The target is an ABM domain-containing protein from Alphaproteobacteria: MICRYAFFVGTVREGMDEAMRDYVMETMLPLWRRFDGAEQVRVLFGVEQDPDGDPIPLVLAISYQDEAAMNKALESPARYEAKELLPGFFERFLDGHLLHYVMEINSFEPDRS

The starting antibody Fv, with heavy (H:) and light (L:) chains each numbered sequentially, is: VH: EVQLVQSGAEVKKPGASVKVSCKASGYTFTDRVMHWVRQAPGQGLEWIGGIYIGIDYAVYRRKFQGRVTMTADTSTSTVYMELSSLRSEDTAVYYCARSGGGAPIGVWGQGTLVTVSS VL: DVQVTQSPSSLSASVGDRVTITCRSSQSIDDIGGDDELSWYLHKPGKAPQLLIYEASKRASGVPDRFSGSGSGTDFTLTISSLQPEDFATYYCMQGDGVIYTFGQGTKVEIK

Co-folded model of the target and the binder:
């Protein structure tokens, strides 16, 4: 299992927090959920961060069985539709940029004993 | 089926304005950017601008800034491009276009001829 | 704004010829997705433009195999491996940074 993280790094434009969250959930998320072969789609909004860290108001995390499944999803129509909206998203909501990280997932249940 | 159907040909005098419509069907109208591209006689294709319909935000090429306005009516799934202070050089076929086939501009309307003559 | 220059401006060729058209931009594509934002179009008088190639090298649905695209950075090429009678048209490249889009000036391909 791997996860491709998209970190939306930057400062939300003044007064735009609620509008940005609404747009993400109402318009962008339905597109992200249609990525072929995605195992799980998580939308993460920033709640709190270290004061010295880069601001990260939004993270998209999409998990895949393996790198081949991820690469196939990135060629799907929904991925291109979502990508098209990104320039307008930054122009309207976020003074920032986008960083991608692909990471291996190792999941464990917490110890309950 | 995705369709972009534009309004009919227009004849205008210099100094007037023209408003061209583009009615969209076959997809979720607010999820896409609508672009406008023109071609004057004997000239190449020229991108004018685009509108992010879901956030009601338009970007224009600098050359057209101040003369062009793009708007959308979500109740009718229609985009409008208004070009003011018309000159003879604005005589062209005007196309609306949407993303398609993986390209940012891939699905085209049929075109609208705008003729500016005295 | 990005400047996009096609070469040649026009050419004449026979059916069956290999045709090559180049597109050069003043700036490398720097988009959010990291993919090249270069597309190629075919345009005939009285018809809407038709997408041929996207992301520099990917053929659009329904486009014949004789059309191919290559290149990266600032230099891109459209190749028609065996020119057909229906291929006489004007060809355009288009480069975008995701916000602003610029077409090349066009290349008119005439069949002898």
């Amino acid at each position: 299992m791997i996860c491709r993280y998209a970190f939306f790094v930057g400062t939300v434009r003044e007064g735009m927090d609620e509008a940005m969250r609404d747009y993400v959930m109402e318009t962008m998320l339905p597109l992200w959920r249609r990525f072929d072969g995605a195992e799980q789609v998580r939308v993460l909004f920033g709640v709190e961060q270290d004061p010295d860290g880069d601001p990260i108001p939004l993270v998209l995390a999409i998990s895949y069985q393996d790198e081949a499944a991820m690469n196939k999803a990135l060629e799907s129509p929904a991925r291109y539709e979502a990508k098209e909206l990104l320039p307008g998203f930054f122009e309207r909501f976020l003074d920032g940029h986008l960083l991608h990280y692909v990471m291996e997932i190792n999941s464990f249940e917490p110890d309950r004993s | 089926e995705v369709q972009l159907v534009q309004s009919g040909a227009e004849v205008k005098k210099p100094g007037a304005s023209v408003k061209v419509s583009c009615k969209a069907s076959g997809y979720t109208f607010t999820d896409r950017v609508m672009h406008w591209v023109r071609q004057a006689p004997g000239q190449g294709l020229e991108w004018i601008g685009g509108i992010y319909i879901g956030i009601d935000y338009a970007v224009y090429r600098r050359k057209f800034q101040g003369r062009v306005t793009m708007t959308a009516d979500t109740s009718t799934s229609t985009v409008y491009m208004e070009l003011s202070s018309l000159r003879s050089e604005d005589t062209a076929v005007y196309y609306c276009a949407r993303s398609g086939g993986g390209a940012p501009i891939g699905v085209w309307g049929q075109g609208t001829l705008v003729t500016v003559s005295s | 704004d990005v400047q996009v220059t096609q070469s040649p401006s026009s050419l004449s060729a026979s059916v069956g010829d290999r045709v090559t058209i180049t597109c050069r931009s003043s700036q490398s594509i720097d988009d959010i997705g990291g993919d090249d934002e270069l597309s190629w179009y075919l345009h005939k008088p009285g018809k809407a433009p038709q997408l041929l190639i996207y992301e520099a090298s990917k053929r659009a649905s329904g486009v014949p195999d004789r059309f191919s695209g290559s290149g990266s950075g600032t230099d891109f090429t459209l190749t028609i491996s065996s020119l057909q009678p229906e291929d006489f048209a004007t060809y355009y490249c288009m480069q975008g940074d995701g916000v602003i889009y610029t077409f090349g000036q066009g290349t008119k391909v005439e069949i002898k």

All structures and effects on binding described here are computed predictions, not measurements.

What happens when the starting antibody receives H:D31Y/H:Y52F? The pair is predicted to be beneficial and becomes the parent sequence. In CDR-H1, H:Asp31 only grazes the target's Thr27 and Leu85, whereas tyrosine rests against Thr27 and Leu31. In CDR-H2, H:Phe52 stays on target Pro87 and Gly88 but gives up the hydrogen bond to the Gly88 backbone, and nearby H:Tyr57 gains contact with Arg92. Removing an acid from a partly nonpolar patch may help, though this trial cannot separate the two changes.

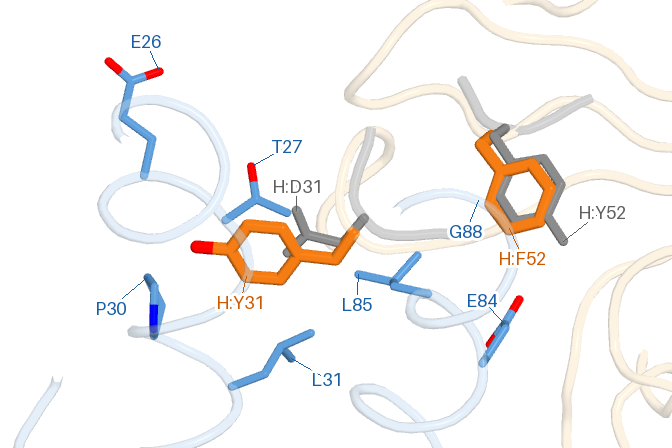
H:D31Y/H:Y52F, with old side chains in gray, new ones in orange and target residues, including Thr27, Leu31 and Gly88, in blue. Here and below, any dashes link polar atoms that lie close in one sampled model; the text counts only contacts that most of the models share.

How does the antibody respond to H:Y31D/L:V99D? The prediction is strongly deleterious, so the parent sequence stands. H:Tyr31 lies against target Thr27 and Leu31 in the parent, and L:Val99 in CDR-L3 against Pro87 and Glu91, but the variant cannot be placed reliably on the target. An aspartate at L:99 could both lose nonpolar contact and repel Glu91, although either change may contribute.

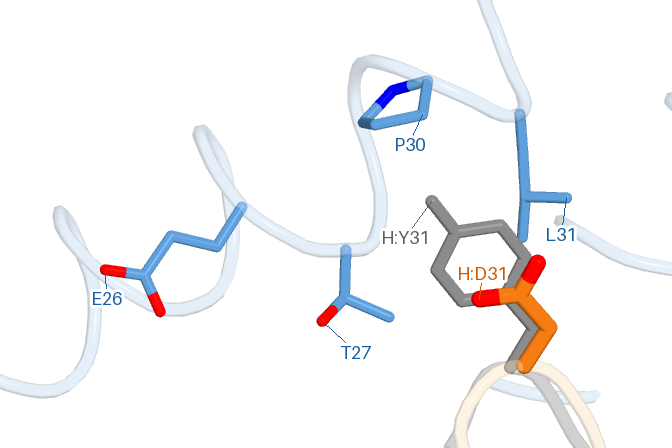
H:Y31D laid onto the parent's pose, near target Glu26, Thr27, Pro30 and Leu31.

What does H:S99G do in CDR-H3? It is predicted to be beneficial and is carried forward. The serine hydrogen-bonds to target Glu84, which glycine scarcely reaches, while the framework residue L:Tyr54 gains contact with target Tyr80. Extra room or backbone freedom beside Glu84 may be worth more than the lost hydrogen bond.

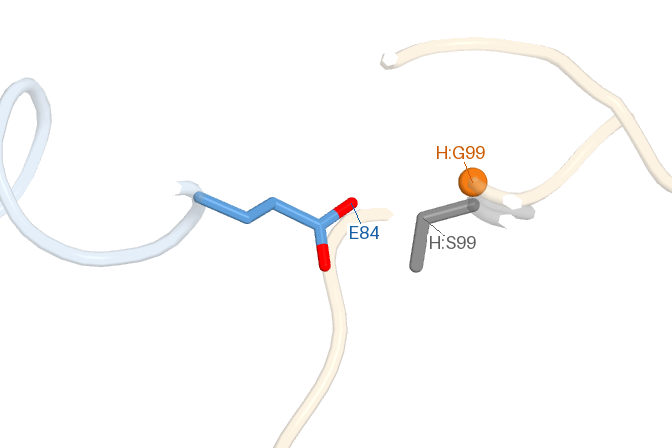
H:S99G beside target Glu84.

How does H:G54N fare in CDR-H2? This change is predicted to be deleterious and is dropped. Glycine hardly meets target Tyr23, whereas asparagine lies against it and forms a hydrogen bond. Elsewhere, however, L:Val99 loses contact with target Pro87. The added side chain may shift the antibody or strain a loop shape that suits glycine, outweighing the local gain.

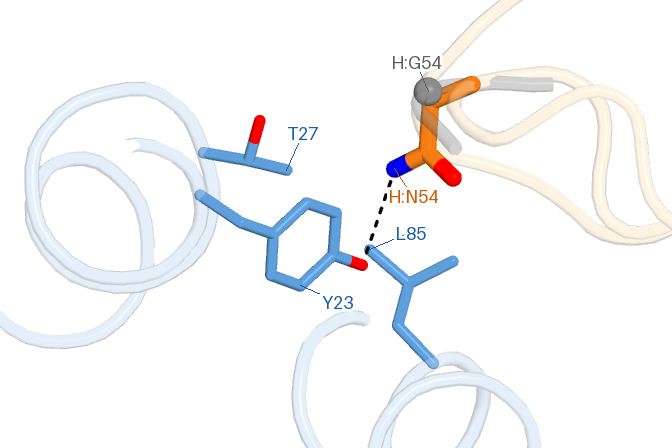
H:G54N with target Tyr23, Thr27 and Leu85.

What if H:Y31R brings a positive charge into CDR-H1? The predicted effect is neutral, and tyrosine stays. Arginine keeps the contact with target Leu31, loses those with Thr27 and Pro30, and comes close to the similarly charged Arg34. Meanwhile, L:Asp35 gains a salt bridge to target Arg79 and L:Val99 loses contact with Glu91. These gains and losses may roughly cancel.

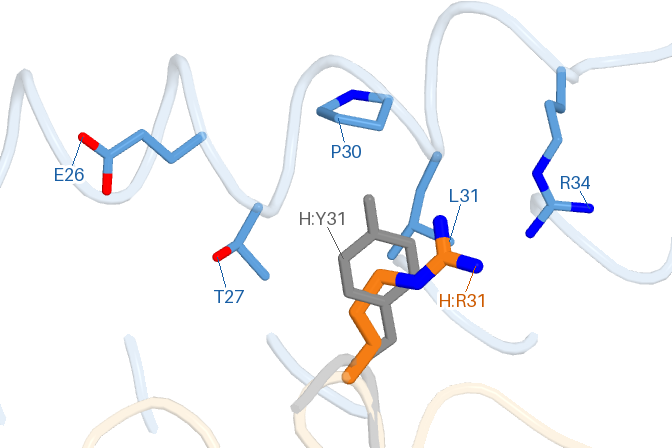
H:Y31R near target Thr27, Pro30, Leu31 and Arg34.

What comes of L:G33E in CDR-L1? Predicted to be beneficial, it joins the parent sequence. Glycine has no consistent partner on the target, but glutamate forms a salt bridge with Arg79 and lies along Lys83, Leu86 and His100. L:Asp35 also gains a salt bridge to Arg79. Glutamate seems to suit this basic patch because it offers the opposite charge on a side chain long enough to reach it.

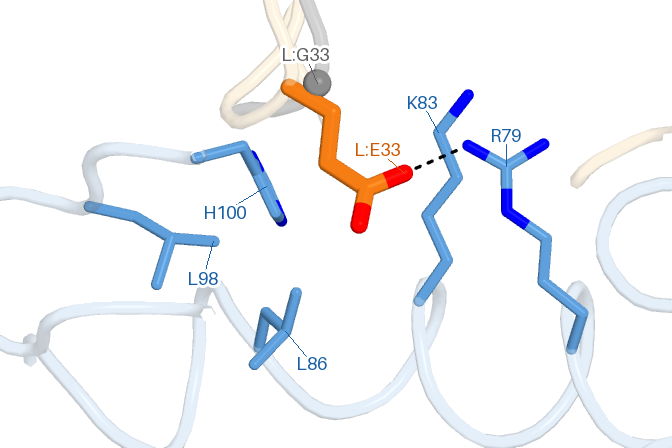
L:G33E among target Arg79, Lys83, Leu86, Leu98 and His100.

Next door, what is the effect of L:I32Y? It is predicted to be neutral and is not kept. Tyrosine covers the same target residues as isoleucine: Leu86, Pro87 and Phe90. L:Asp31 gains contact with target Lys83, while L:Lys58 comes near the like charge of Arg79. The aromatic ring apparently offers this hydrophobic patch little that isoleucine does not.

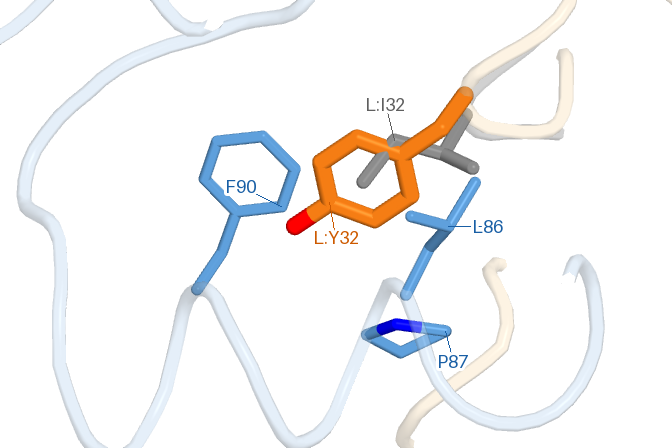
L:I32Y against target Leu86, Pro87 and Phe90.

Back in CDR-H3, how does H:G99D compare with the parent sequence? The change is predicted to be deleterious, so glycine remains. Aspartate presses against target Glu84, which glycine only skims. Glu84 loses its salbridge with H:Arg32, along with its contact and backbone hydrogen bond with H:Val33, and ends up near the acidic L:Glu37. Crowding and charge repulsion probably push it away from its partners.

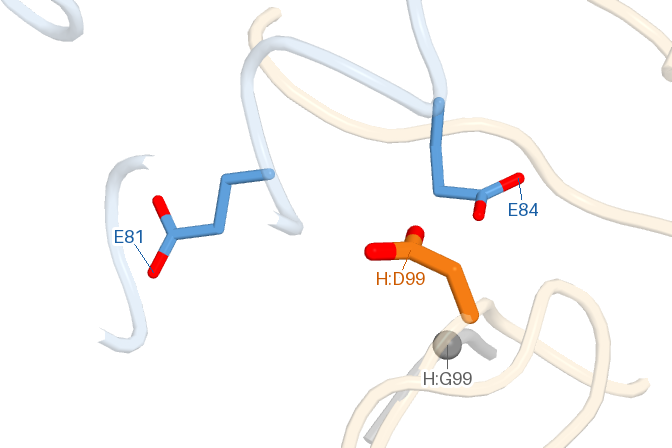
H:G99D beside target Glu81 and Glu84.

What follows from H:Y31P? This trial is predicted to be neutral, leaving the parent sequence as it is. Tyrosine sits against target Thr27 and Leu31, while proline makes only glancing contact with Thr27 and Leu85. Since the ring can go at no evident cost, its contacts probably contribute less than their appearance suggests.

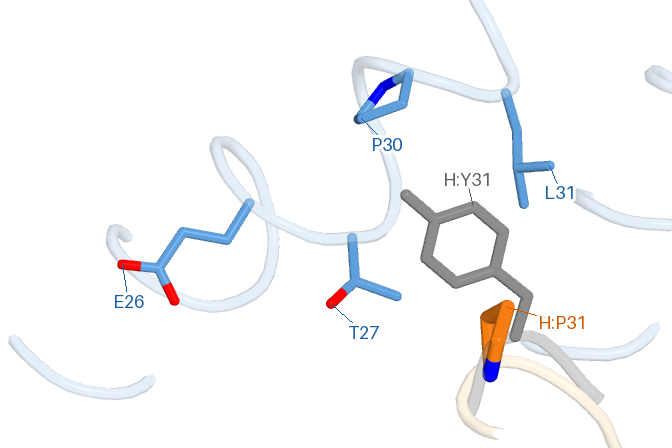
H:Y31P near target Glu26, Thr27, Pro30 and Leu31.

Does the exchange of isomers in H:I55L matter? It is predicted to be beneficial, and leucine enters the parent sequence. Both side chains at this CDR-H2 position nestle against target Tyr23, Gly88, Arg92 and Phe93, so the contacts do not explain the gain. Leucine branches farther from the backbone and may simply fit the surface more comfortably.

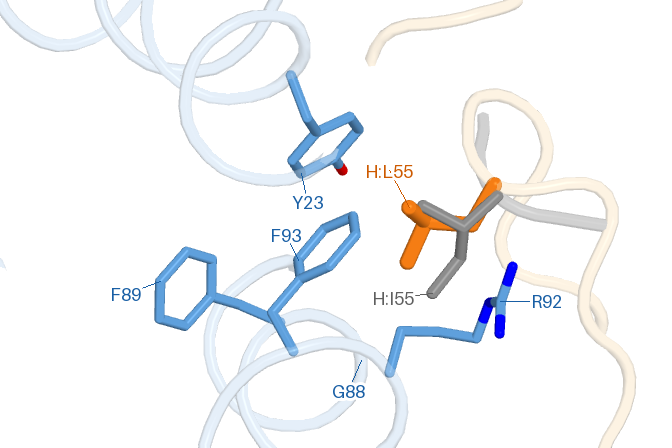
H:I55L among target Tyr23, Gly88, Phe89, Arg92 and Phe93.

What happens when H:F52Y returns the starting residue to CDR-H2? The prediction is neutral, and phenylalanine is retained. Either ring lies on target Leu85, Pro87 and Gly88, and tyrosine adds a hydrogen bond to the Gly88 backbone. That bond may only repay the cost of taking the hydroxyl out of water. The result hints that the first trial owes more to replacing H:Asp31, though the surrounding sequence now differs.

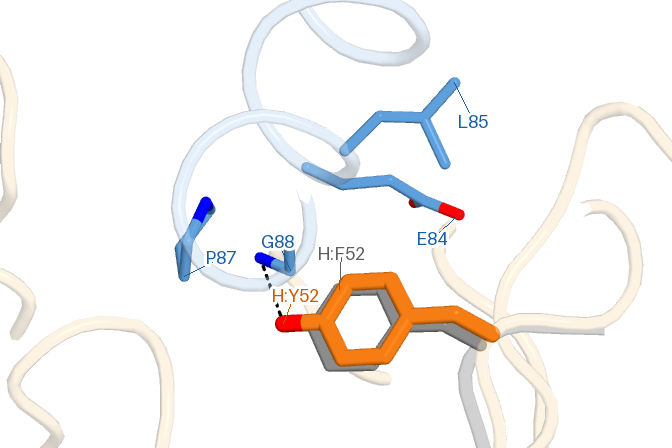
H:F52Y with target Glu84, Leu85, Pro87 and Gly88.

How does the light-chain pair L:I32M/L:D97V perform? Together the changes are predicted to be beneficial, and both are kept. In the parent, L:Ile32 touches target Leu86 and Phe90, and the flexible methionine reaches Leu98 as well. In CDR-L3, L:Asp97 brushes target Pro87, while valine has no lasting contact. Better filling of the hydrophobic patch, removal of the acid, or both could account for the gain.

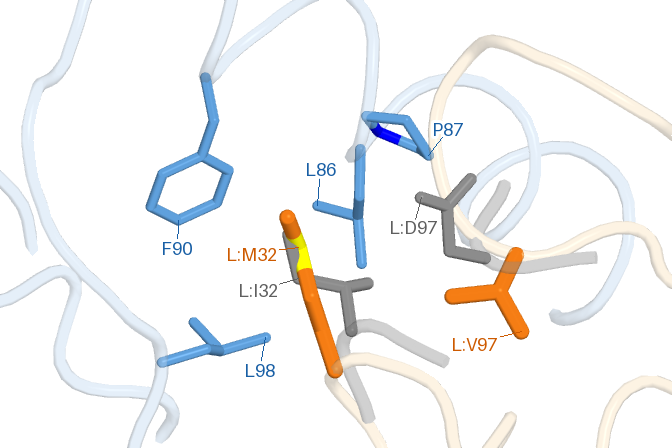
L:I32M/L:D97V with target Leu86, Pro87, Phe90 and Leu98.

What does H:R32H do in CDR-H1? Its effect is predicted to be neutral, so arginine stays. Arginine forms salt bridges with target Glu81 and Glu84, whereas histidine remains against Glu81 and hydrogen-bonds to it. Elsewhere, L:Glu33 gains a salt bridge to target Arg4 and loses contact with His100. A polar partner for Glu81 may be enough, or the new salt bridge may compensate.

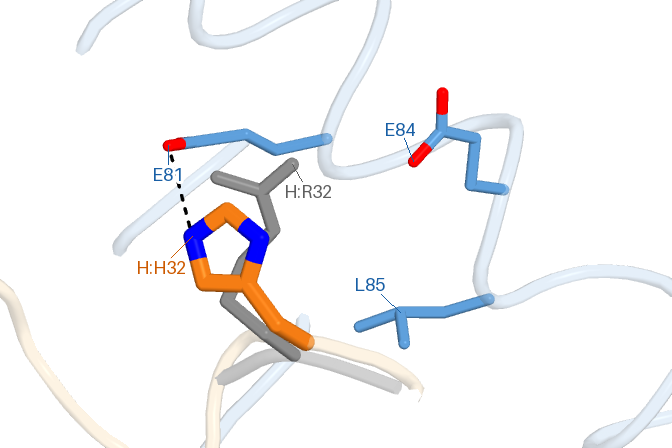
H:R32H beside target Glu81, Glu84 and Leu85.

And how does H:Y31F, which removes a hydroxyl, turn out? It is predicted to be neutral and is not adopted. Phenylalanine meets target Thr27, Pro30 and Leu31 just as tyrosine does. The hydroxyl appears dispensable, in keeping with this position's tolerance of arginine and proline.

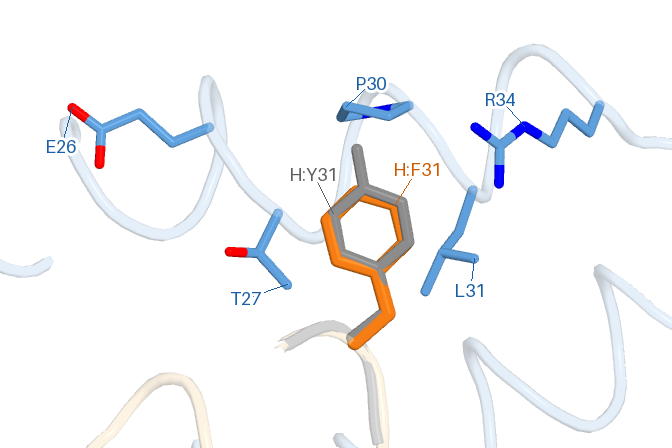
H:Y31F near target Thr27, Pro30, Leu31 and Arg34.

What is the result of H:L55S/H:G99H? The combination is predicted to be strongly deleterious and is set aside. In the parent, H:Leu55 rests on target Tyr23, Gly88 and Phe93, and H:Gly99 lies at the edge of contact with Glu84. The variant yields no dependable model of the complex. Serine plausibly gives up hydrophobic contact while histidine crowds Glu84, but their shares of the loss are unknown.

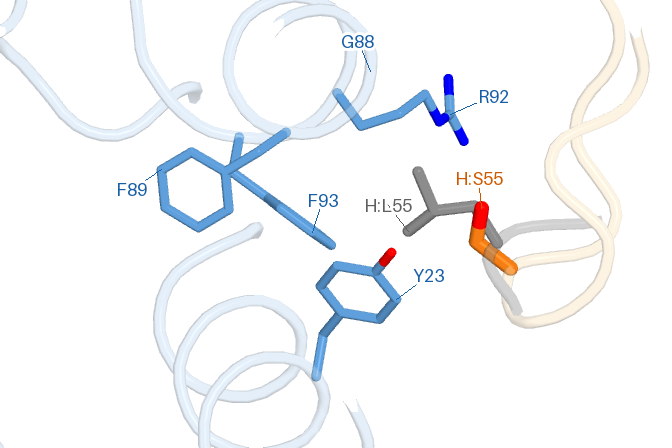
H:L55S laid onto the parent's pose, near target Tyr23, Gly88, Arg92 and Phe93.

The best design overall comes from the twelfth trial and carries H:D31Y/H:Y52F/H:I55L/H:S99G/L:I32M/L:G33E/L:D97V. Its interface is confidently modelled and is predicted to be far better than the starting one. Its sequence is: VH: EVQLVQSGAEVKKPGASVKVSCKASGYTFTYRVMHWVRQAPGQGLEWIGGIFIGLDYAVYRRKFQGRVTMTADTSTSTVYMELSSLRSEDTAVYYCARGGGGAPIGVWGQGTLVTVSS VL: DVQVTQSPSSLSASVGDRVTITCRSSQSIDDMEGDDELSWYLHKPGKAPQLLIYEASKRASGVPDRFSGSGSGTDFTLTISSLQPEDFATYYCMQGVGVIYTFGQGTKVEIK

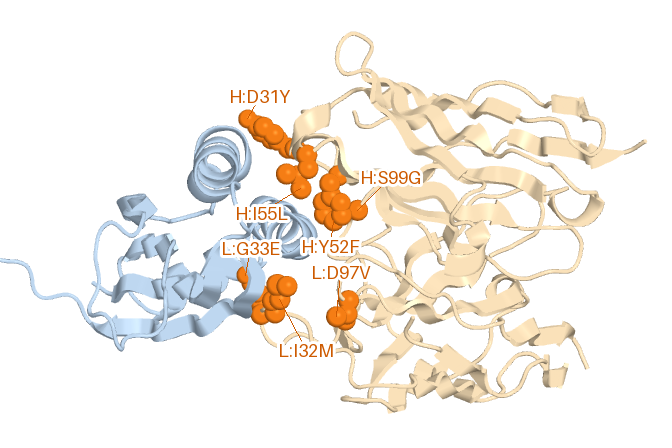
The final complex, with the target in pale blue, the antibody in pale orange and side chains that differ from the start as orange spheres.

Against this target, the predictions favor an acidic light-chain surface facing Arg79 and Lys83. L:Glu33 is the best-supported part of it, joined in the model by L:Asp31, L:Asp35, L:Glu37 and L:Glu55, with L:Lys58 pairing with target Glu75 and L:Tyr54 resting on Tyr80. The target's Glu81 and Glu84 are best met by a basic or hydrogen-bonding side chain at H:32, the backbone of H:Val33, and a glycine at H:99 that leaves room.

The predictions also favor nonpolar side chains at several sites: leucine at H:55 against target Tyr23 and Phe93, an aromatic ring at H:52 over Leu85 and Gly88, and a hydrophobic residue such as methionine at L:32 against Leu86, Phe90 and Leu98. L:Val99 and H:Tyr57 complete the modelled interface around target Glu91, while H:31 accepts varied side chains.

The changes to avoid are aspartate at H:99 and asparagine at H:54, as well as the pairs H:Y31D/L:V99D and H:L55S/H:G99H. Across these trials, matching charge and fitting the available space are predicted to matter more than adding a hydrogen bond.